Side-chain changes in a minibinder against nucleoside 2-deoxyribosyltransferase

A tryptophan projects from one helix of the Planctomycetota nucleoside 2-deoxyribosyltransferase, amid nonpolar side chains bordered by arginines and loops. This surface was the target of a 69-residue helical minibinder. All structures and binding effects described here were predicted, and none was measured.

Target: MKIFLAGIMQGSHFGTLVHDQQYRQSLRTILEAHWPQAEVYDPFAGHANSISYSRNRAREVFLEHVDMCRRADLVIAFIPEASLGTAIEIWEAWQHGRTVVTISPMVHNWVVLLASAKVYRDQEEFQAALHSGQIDSLVKKSKTAKTD

Starting binder: SIFNASPESREFLRQAFYDVLDESKPEKVPAQVADLIEFNELGGGIDKRPFLEHKHPEVREAIRAALAS

Modelled complex:
Amino acid sequence: MKIFLAGIMQGSHFGTLVHDQQYRQSLRTILEAHWPQAEVYDPFAGHANSISYSRNRAREVFLEHVDMCRRADLVIAFIPEASLGTAIEIWEAWQHGRTVVTISPMVHNWVVLLASAKVYRDQEEFQAALHSGQIDSLVKKSKTAKTD
Amino acid sequence: SIFNASPESREFLRQAFYDVLDESKPEKVPAQVADLIEFNELGGGIDKRPFLEHKHPEVREAIRAALAS
Repeated sequence: MKIFLAGIMQGSHFGTLVHDQQYRQSLRTILEAHWPQAEVYDPFAGHANSISYSRNRAREVFLEHVDMCRRADLVIAFIPEASLGTAIEIWEAWQHGRTVVTISPMVHNWVVLLASAKVYRDQEEFQAALHSGQIDSLVKKSKTAKTD
Repeated sequence: SIFNASPESREFLRQAFYDVLDESKPEKVPAQVADLIEFNELGGGIDKRPFLEHKHPEVREAIRAALAS
């Protein structure tokens, strides 16, 4: 099972970075405990210095991430604020029949609502849904619809 | 093109980008517009002209600057 953590790189501010590290680590731990065989990709883990990338390097990394979203079994998007890059990632995942779930504490927009199978207000709400089996059902439902 | 979107998908994304720019903080708008320009250079095919009439002046300004280059 391949999981892509979208939107996390958008919070690279000092204060946001501290919360994002704890948030990402907590989320990865929860996911790996629930799906021990899952391949969880966190783009921040490999691209912490992405703000200093050349234009060509940033383009290559973005295209790589879009391709990963197209092929992921589950895309989990953290959207604390609006982002075109994240909108493209979740759109490409949704268009390729991939399951998108979104964690958005502050943003309610139609792109999120249209591309996401479910939107959770915060990580606590997401974790409860994961442990209840709701996320597993969403991933299975998406795979069934894709094969139809 | 790397993004081989249908006309329907291009219109959906154009509306999505319009709303993302509407929700963006003003100081982040130039970077968001740069991402739109980059997406189009990769074959995204988003019509930028409707953004000249975006409700936020910072979006209109950033789009004009991008079209002038």

The binder's first helix lay along target W91, L84 and V111, while its second reached target R55 and R59. Each variant was compared with the incumbent, the best design up to that point.

(1) Modelling V20W suggested essentially unchanged binding. Binder V20 had rested on target A82, S83 and L84. The tryptophan left L84 and reached further, to target residues including I79, A87 and V111, but binder E23 and Q32 each lost a contact. Gains and losses may have cancelled, and valine stayed.

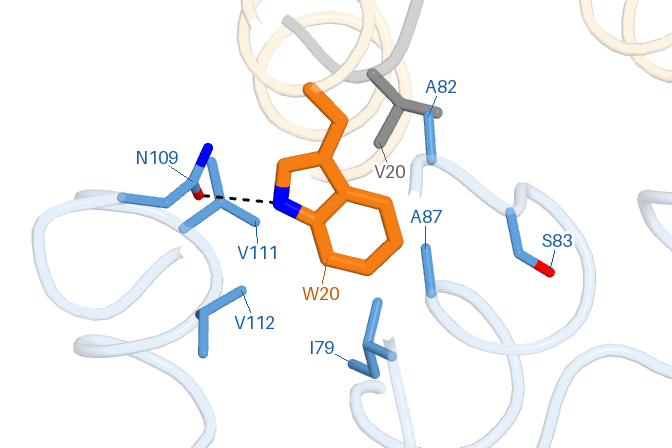
V20W near target I79, A82, S83 and V111, with the old side chain gray, the new one orange and target residues blue. Each close-up shows one of several predicted models, with close polar atoms joined by dashes; the description keeps to bonds found in a majority of the models.

(2) Relative to the incumbent, L13Q was predicted to disfavor complex formation. Binder L13 had lain against target W91, whereas the glutamine variant could not be placed reliably. A polar amide was probably a poor substitute for leucine against the indole ring. Leucine was retained.

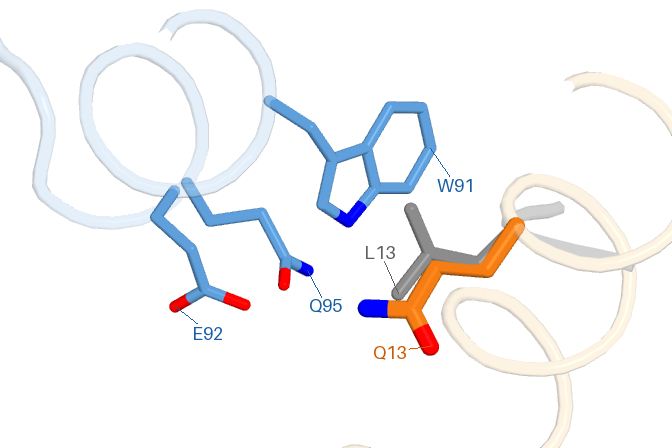
L13Q beside target W91, E92 and Q95.

(3) The D19E variant was computed to bind tighter than the incumbent. Binder D19 had only grazed target W110. Glutamate, one methylene longer, packed against it and formed a hydrogen bond, so reach was the likely benefit. Binder D35 also gained contacts with target H13 and F14. This variant became the incumbent.

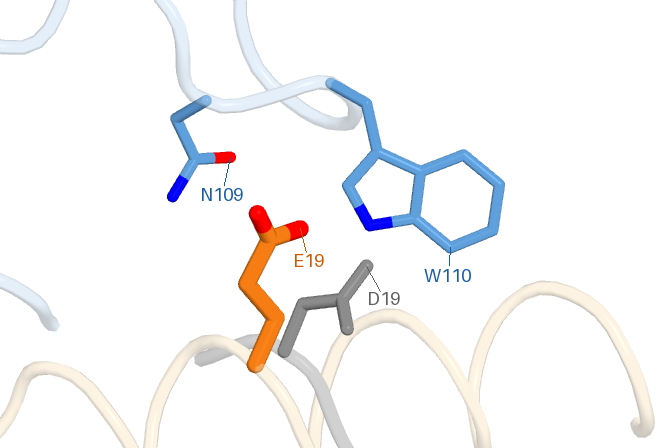
D19E with target N109 and W110.

(4) The variant combining S9E and L13F was predicted to lower affinity sharply. Binder S9 had hydrogen-bonded to target Q95, and L13 had touched target W91, but no dependable pose emerged afterward. Glutamate may have been too large or repelled by target E92, although the pairing left the cause open. The pair was discarded.

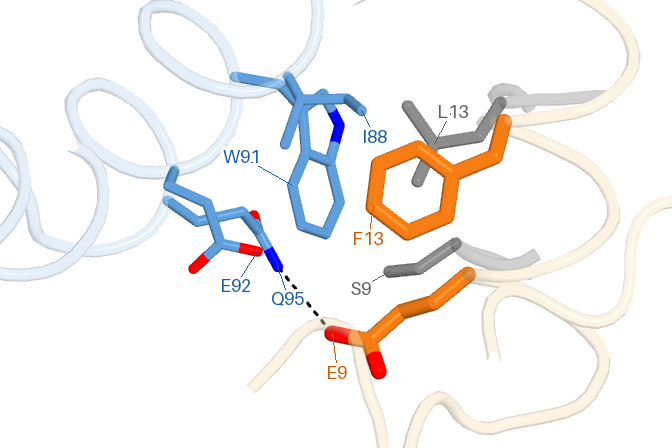
S9E and L13F near target I88, W91, E92 and Q95.

(5) Per the model, I2A with L13F probably raised affinity greatly. Binder A2 preserved isoleucine's contact with target L63 and its backbone hydrogen bond to target R70. Binder F13 spanned target I88 and W91, where leucine had reached only W91. The pose shifted, and binder E8 and S9 engaged W91 too. Broader nonpolar packing plausibly helped, but neither change was isolated. Both were carried forward, and the result cast suspicion on S9E in variant 4.

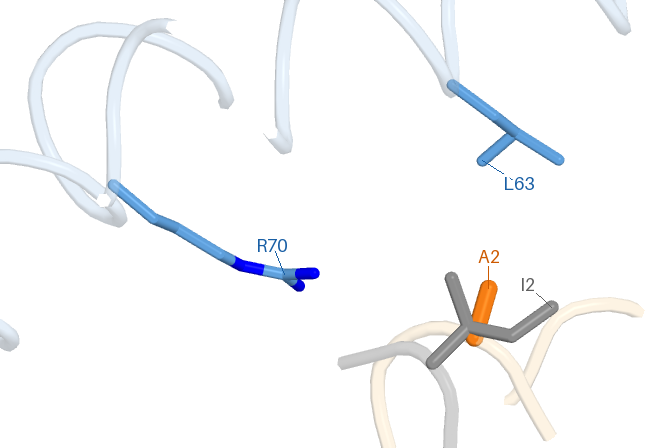
I2A next to target L63 and R70.

(6) Modelling K48L suggested no appreciable change in binding. Neither lysine nor leucine at this position in the binder's third helix made lasting contact with the target, and the small rearrangements elsewhere had little net effect. The incumbent stood.

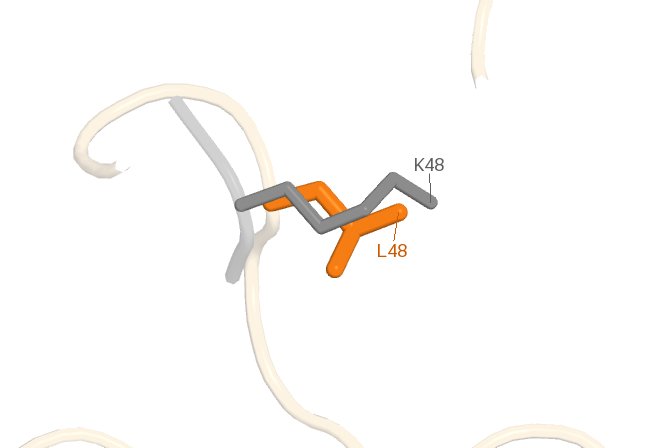
K48L, with no target residue near enough to draw.

(7) Relative to the incumbent, F12M was predicted to disfavor the complex strongly. Binder F12 had nestled among target A87, W91, V111, L114 and A115. Methionine touched only target W91 and W110, and the shifted binder lost its E8 and S9 contacts with W91. A flexible chain apparently could not fill this hollow as the flat ring had. Phenylalanine stayed.

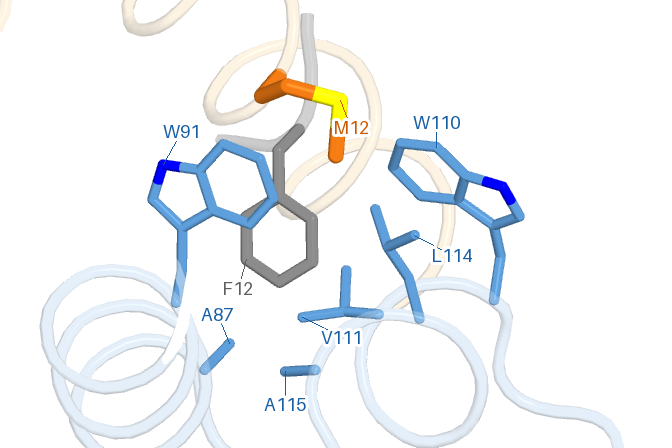
F12M among target A87, W91, W110, V111, L114 and A115.

(8) The A31V variant was computed to bind more weakly than the incumbent. Neither residue, in the binder's second helix, held a steady target contact, so the interface offered no clear explanation. Valine's branched side chain may have suited the helix less well. Alanine was kept.

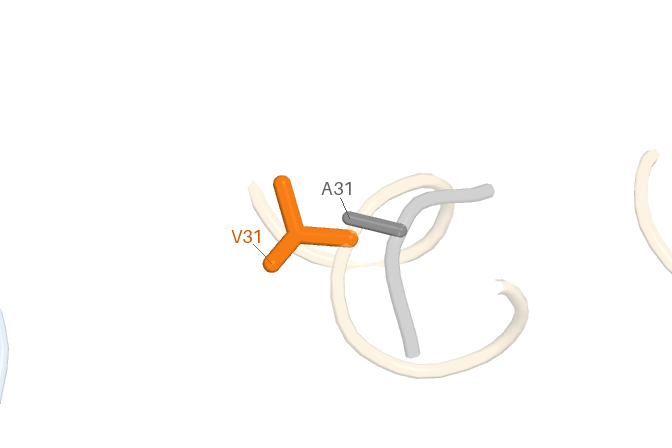
A31V, with no target residue in drawing range.

(9) The pairing of E19D and V20A was predicted to be affinity-lowering. Binder E19 had by then come to hydrogen-bond with target N109 and pack on target V111, and aspartate kept only the bond. Alanine at binder position 20 merely brushed target A82 and L84, where valine had packed. Either shortening could have been responsible, and neither was adopted.

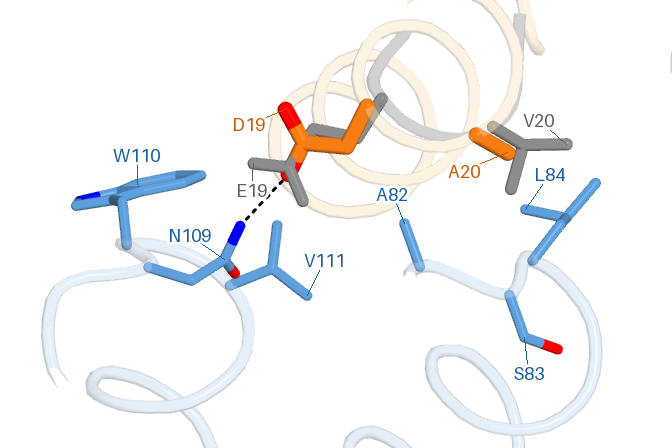
E19D and V20A facing target A82, S83, L84, N109 and V111.

(10) Per the model, E23R with D35E probably reduced affinity severely. Binder E23 had hydrogen-bonded to the backbone of target A82, but arginine, a donor rather than an acceptor, only skimmed the area. Binder D35 had touched target H13, whereas glutamate scarcely met target L84. Both loop contacts were lost, so the cost could not be apportioned. The incumbent remained.

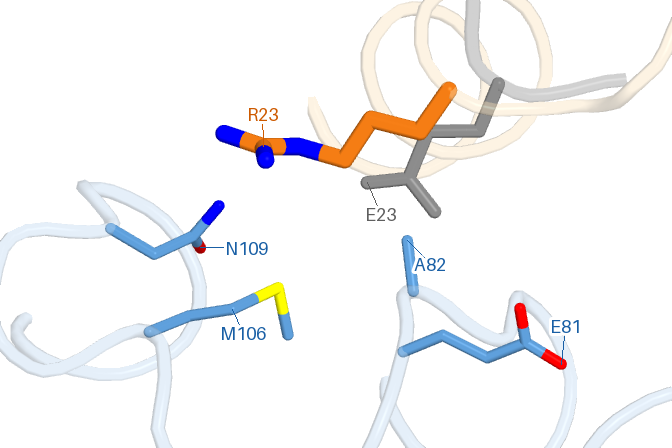
E23R near target E81, A82, M106 and N109.

(11) Modelling V20W on the current incumbent suggested better binding. The tryptophan kept valine's contacts with target S83 and L84, gave up A82, and added target F14 and G15. In variant 1 it had pointed toward I79 and V111 instead. The intervening changes had apparently let the ring settle against a different loop, showing how a change can depend on its background. W20 was carried forward.

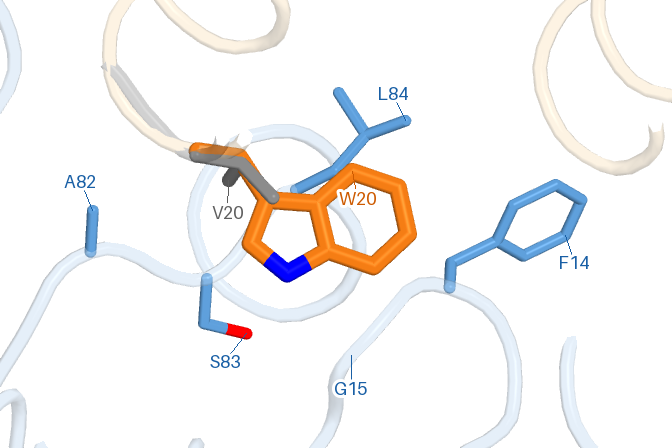
V20W with target F14, G15, A82, S83 and L84.

(12) Relative to the incumbent, F12R with W20A was predicted to disfavor binding heavily, and no reliable pose was found. Arginine put a charge in place of the binder ring that filled the hollow by target W91, while alanine removed the ring lying on target F14 and L84. Either loss might have sufficed. Both aromatic residues stayed.

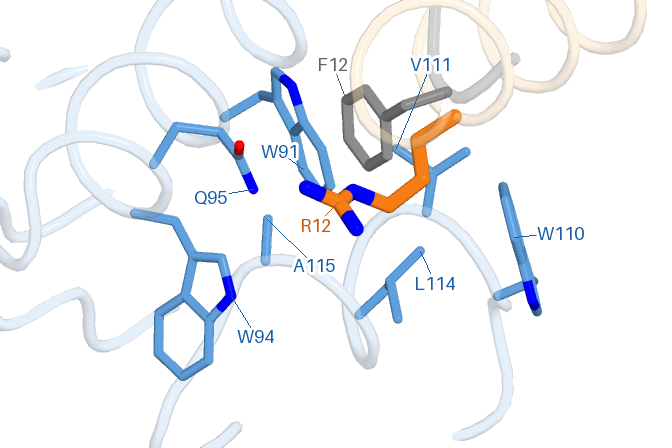
F12R, with the variant laid onto the earlier design's pose, near target W91, W110, V111 and L114.

(13) The F12Y variant was computed to bind far more weakly than the incumbent. Tyrosine still met target W91, V111 and L114 and added W110, but lost A87 and A115. Its hydroxyl probably kept the ring from seating against these alanines. Together with F12M, this suggested a need for both the shape and the nonpolar tip of phenylalanine, which was retained.

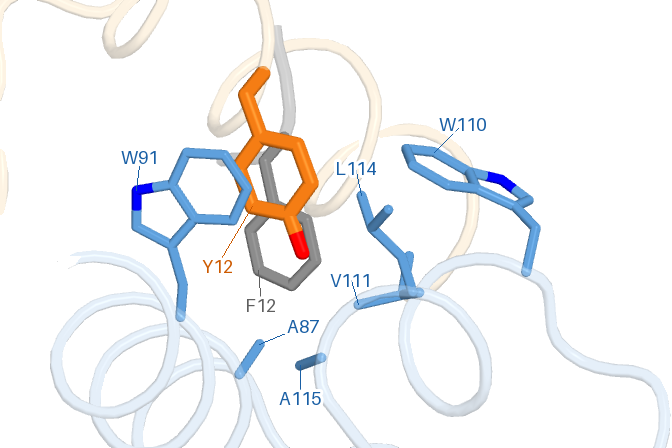
F12Y among target A87, W91, V111, L114 and A115.

(14) Variant E8Y was predicted to be strongly affinity-lowering. Binder E8 had leaned on target W91, but tyrosine found no stable partner. The pose moved, separating binder S9 from W91 and binder F12 from target A87. The change seemingly unsettled its neighbors' packing, and it was rejected.

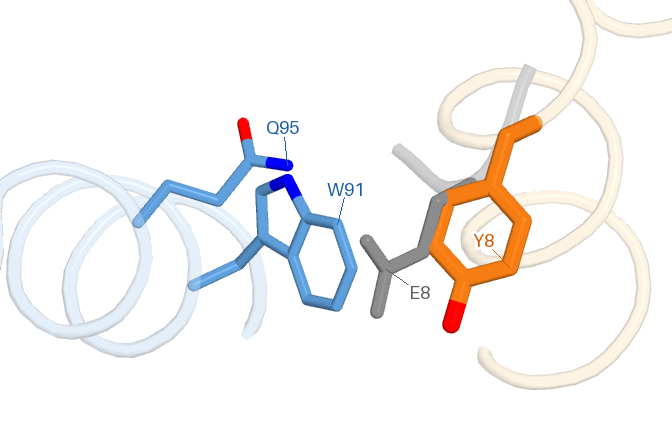
E8Y beside target W91 and Q95.

(15) Per the model, F39Y probably lowered affinity markedly. F39, on the binder's second helix, had bridged target F14 and I88, and tyrosine kept only I88. The binder shifted, and its F12 lost target A87 and A115. Here too, a hydroxyl seemed hard to accommodate against a nonpolar surface. F39 stayed.

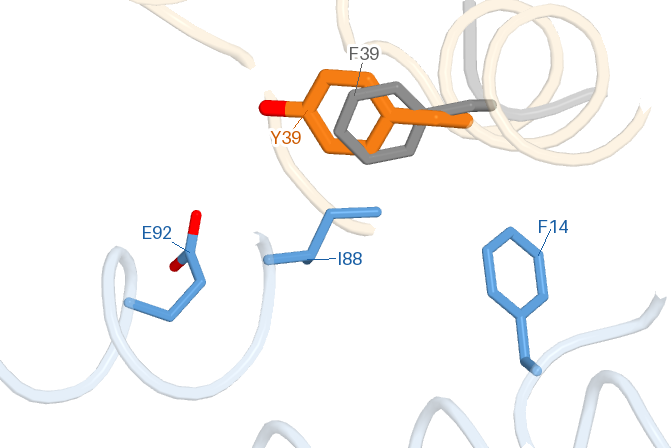
F39Y with target F14, I88 and E92.

(16) Modelling S9N suggested much poorer binding. Binder S9 had packed against target W91 and hydrogen-bonded to it, while the asparagine variant gave no trustworthy pose. Asparagine can also form hydrogen bonds, so limited room was a likely reason, consistent with the earlier S9E pairing. Serine was kept.

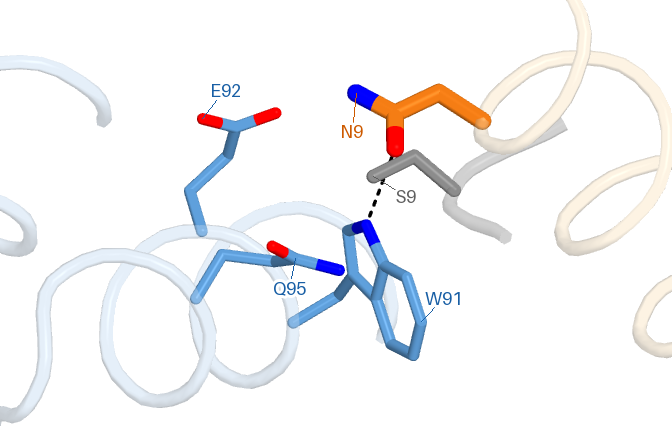
S9N near target W91, E92 and Q95.

(17) Relative to the incumbent, F3Y with E8L was predicted to disfavor the complex strongly. In the binder's opening loop, Y3 gained a hydrogen bond to target E92 but lost phenylalanine's packing on target V66 and I88. Binder L8 touched target W91, as glutamate had, yet binder F12 again lost target A87 and A115. The new bond apparently did not repay the lost packing, although the two changes could not be separated. Neither was kept.

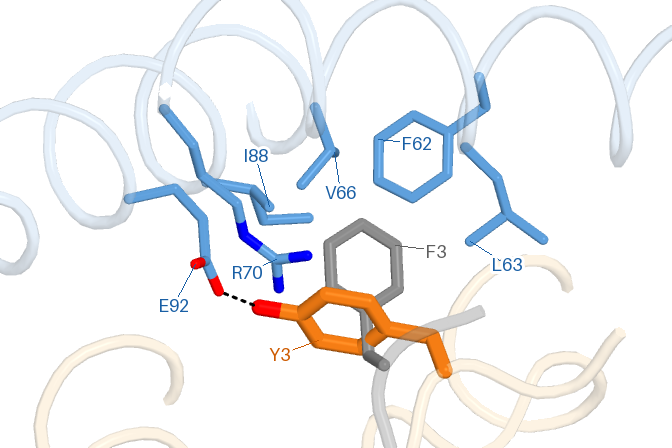
F3Y, with the old binder laid onto the new pose, near target L63, V66, I88 and E92.

The best design was variant 11, which carried I2A, L13F, D19E and V20W. It had a confidently modelled interface and was predicted to bind far better than the starting design.

Final binder: SAFNASPESREFFRQAFYEWLDESKPEKVPAQVADLIEFNELGGGIDKRPFLEHKHPEVREAIRAALAS

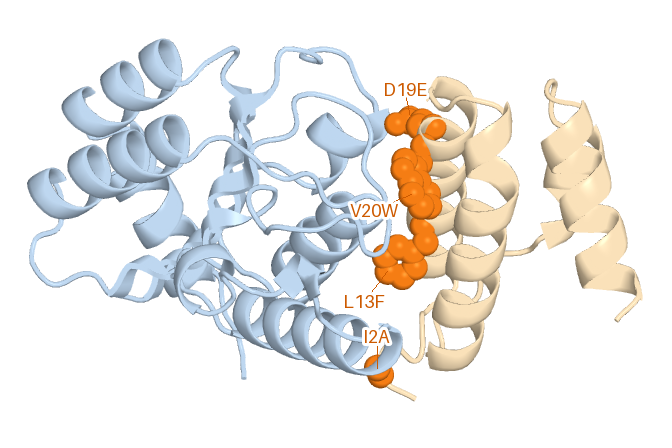
The final complex, with the target pale blue, the binder pale orange and side chains differing from the start as orange spheres.

The predictions favored a closely fitted aromatic core: binder F12 in the hollow beside target W91, F13 across target I88 and W91, F39 between target F14 and I88, and F3 on target L63 and V66. With these in place, they favored tryptophan at binder position 20, against target F14 and L84. Beside target W91, they preferred a small serine at binder position 9 and glutamate at 8.

At the rim, the favored design used acidic side chains of suitable length: binder E19 at target N109, E23 at the backbone of target A82, and D35 at target F14 and R55. Binder E38 paired with target R55 and R59 but was never varied. The predictions argued against adding hydroxyls to the core phenylalanines, placing polar or flexible residues at binder position 12, using glutamine at 13, enlarging position 9, or putting valine at 31.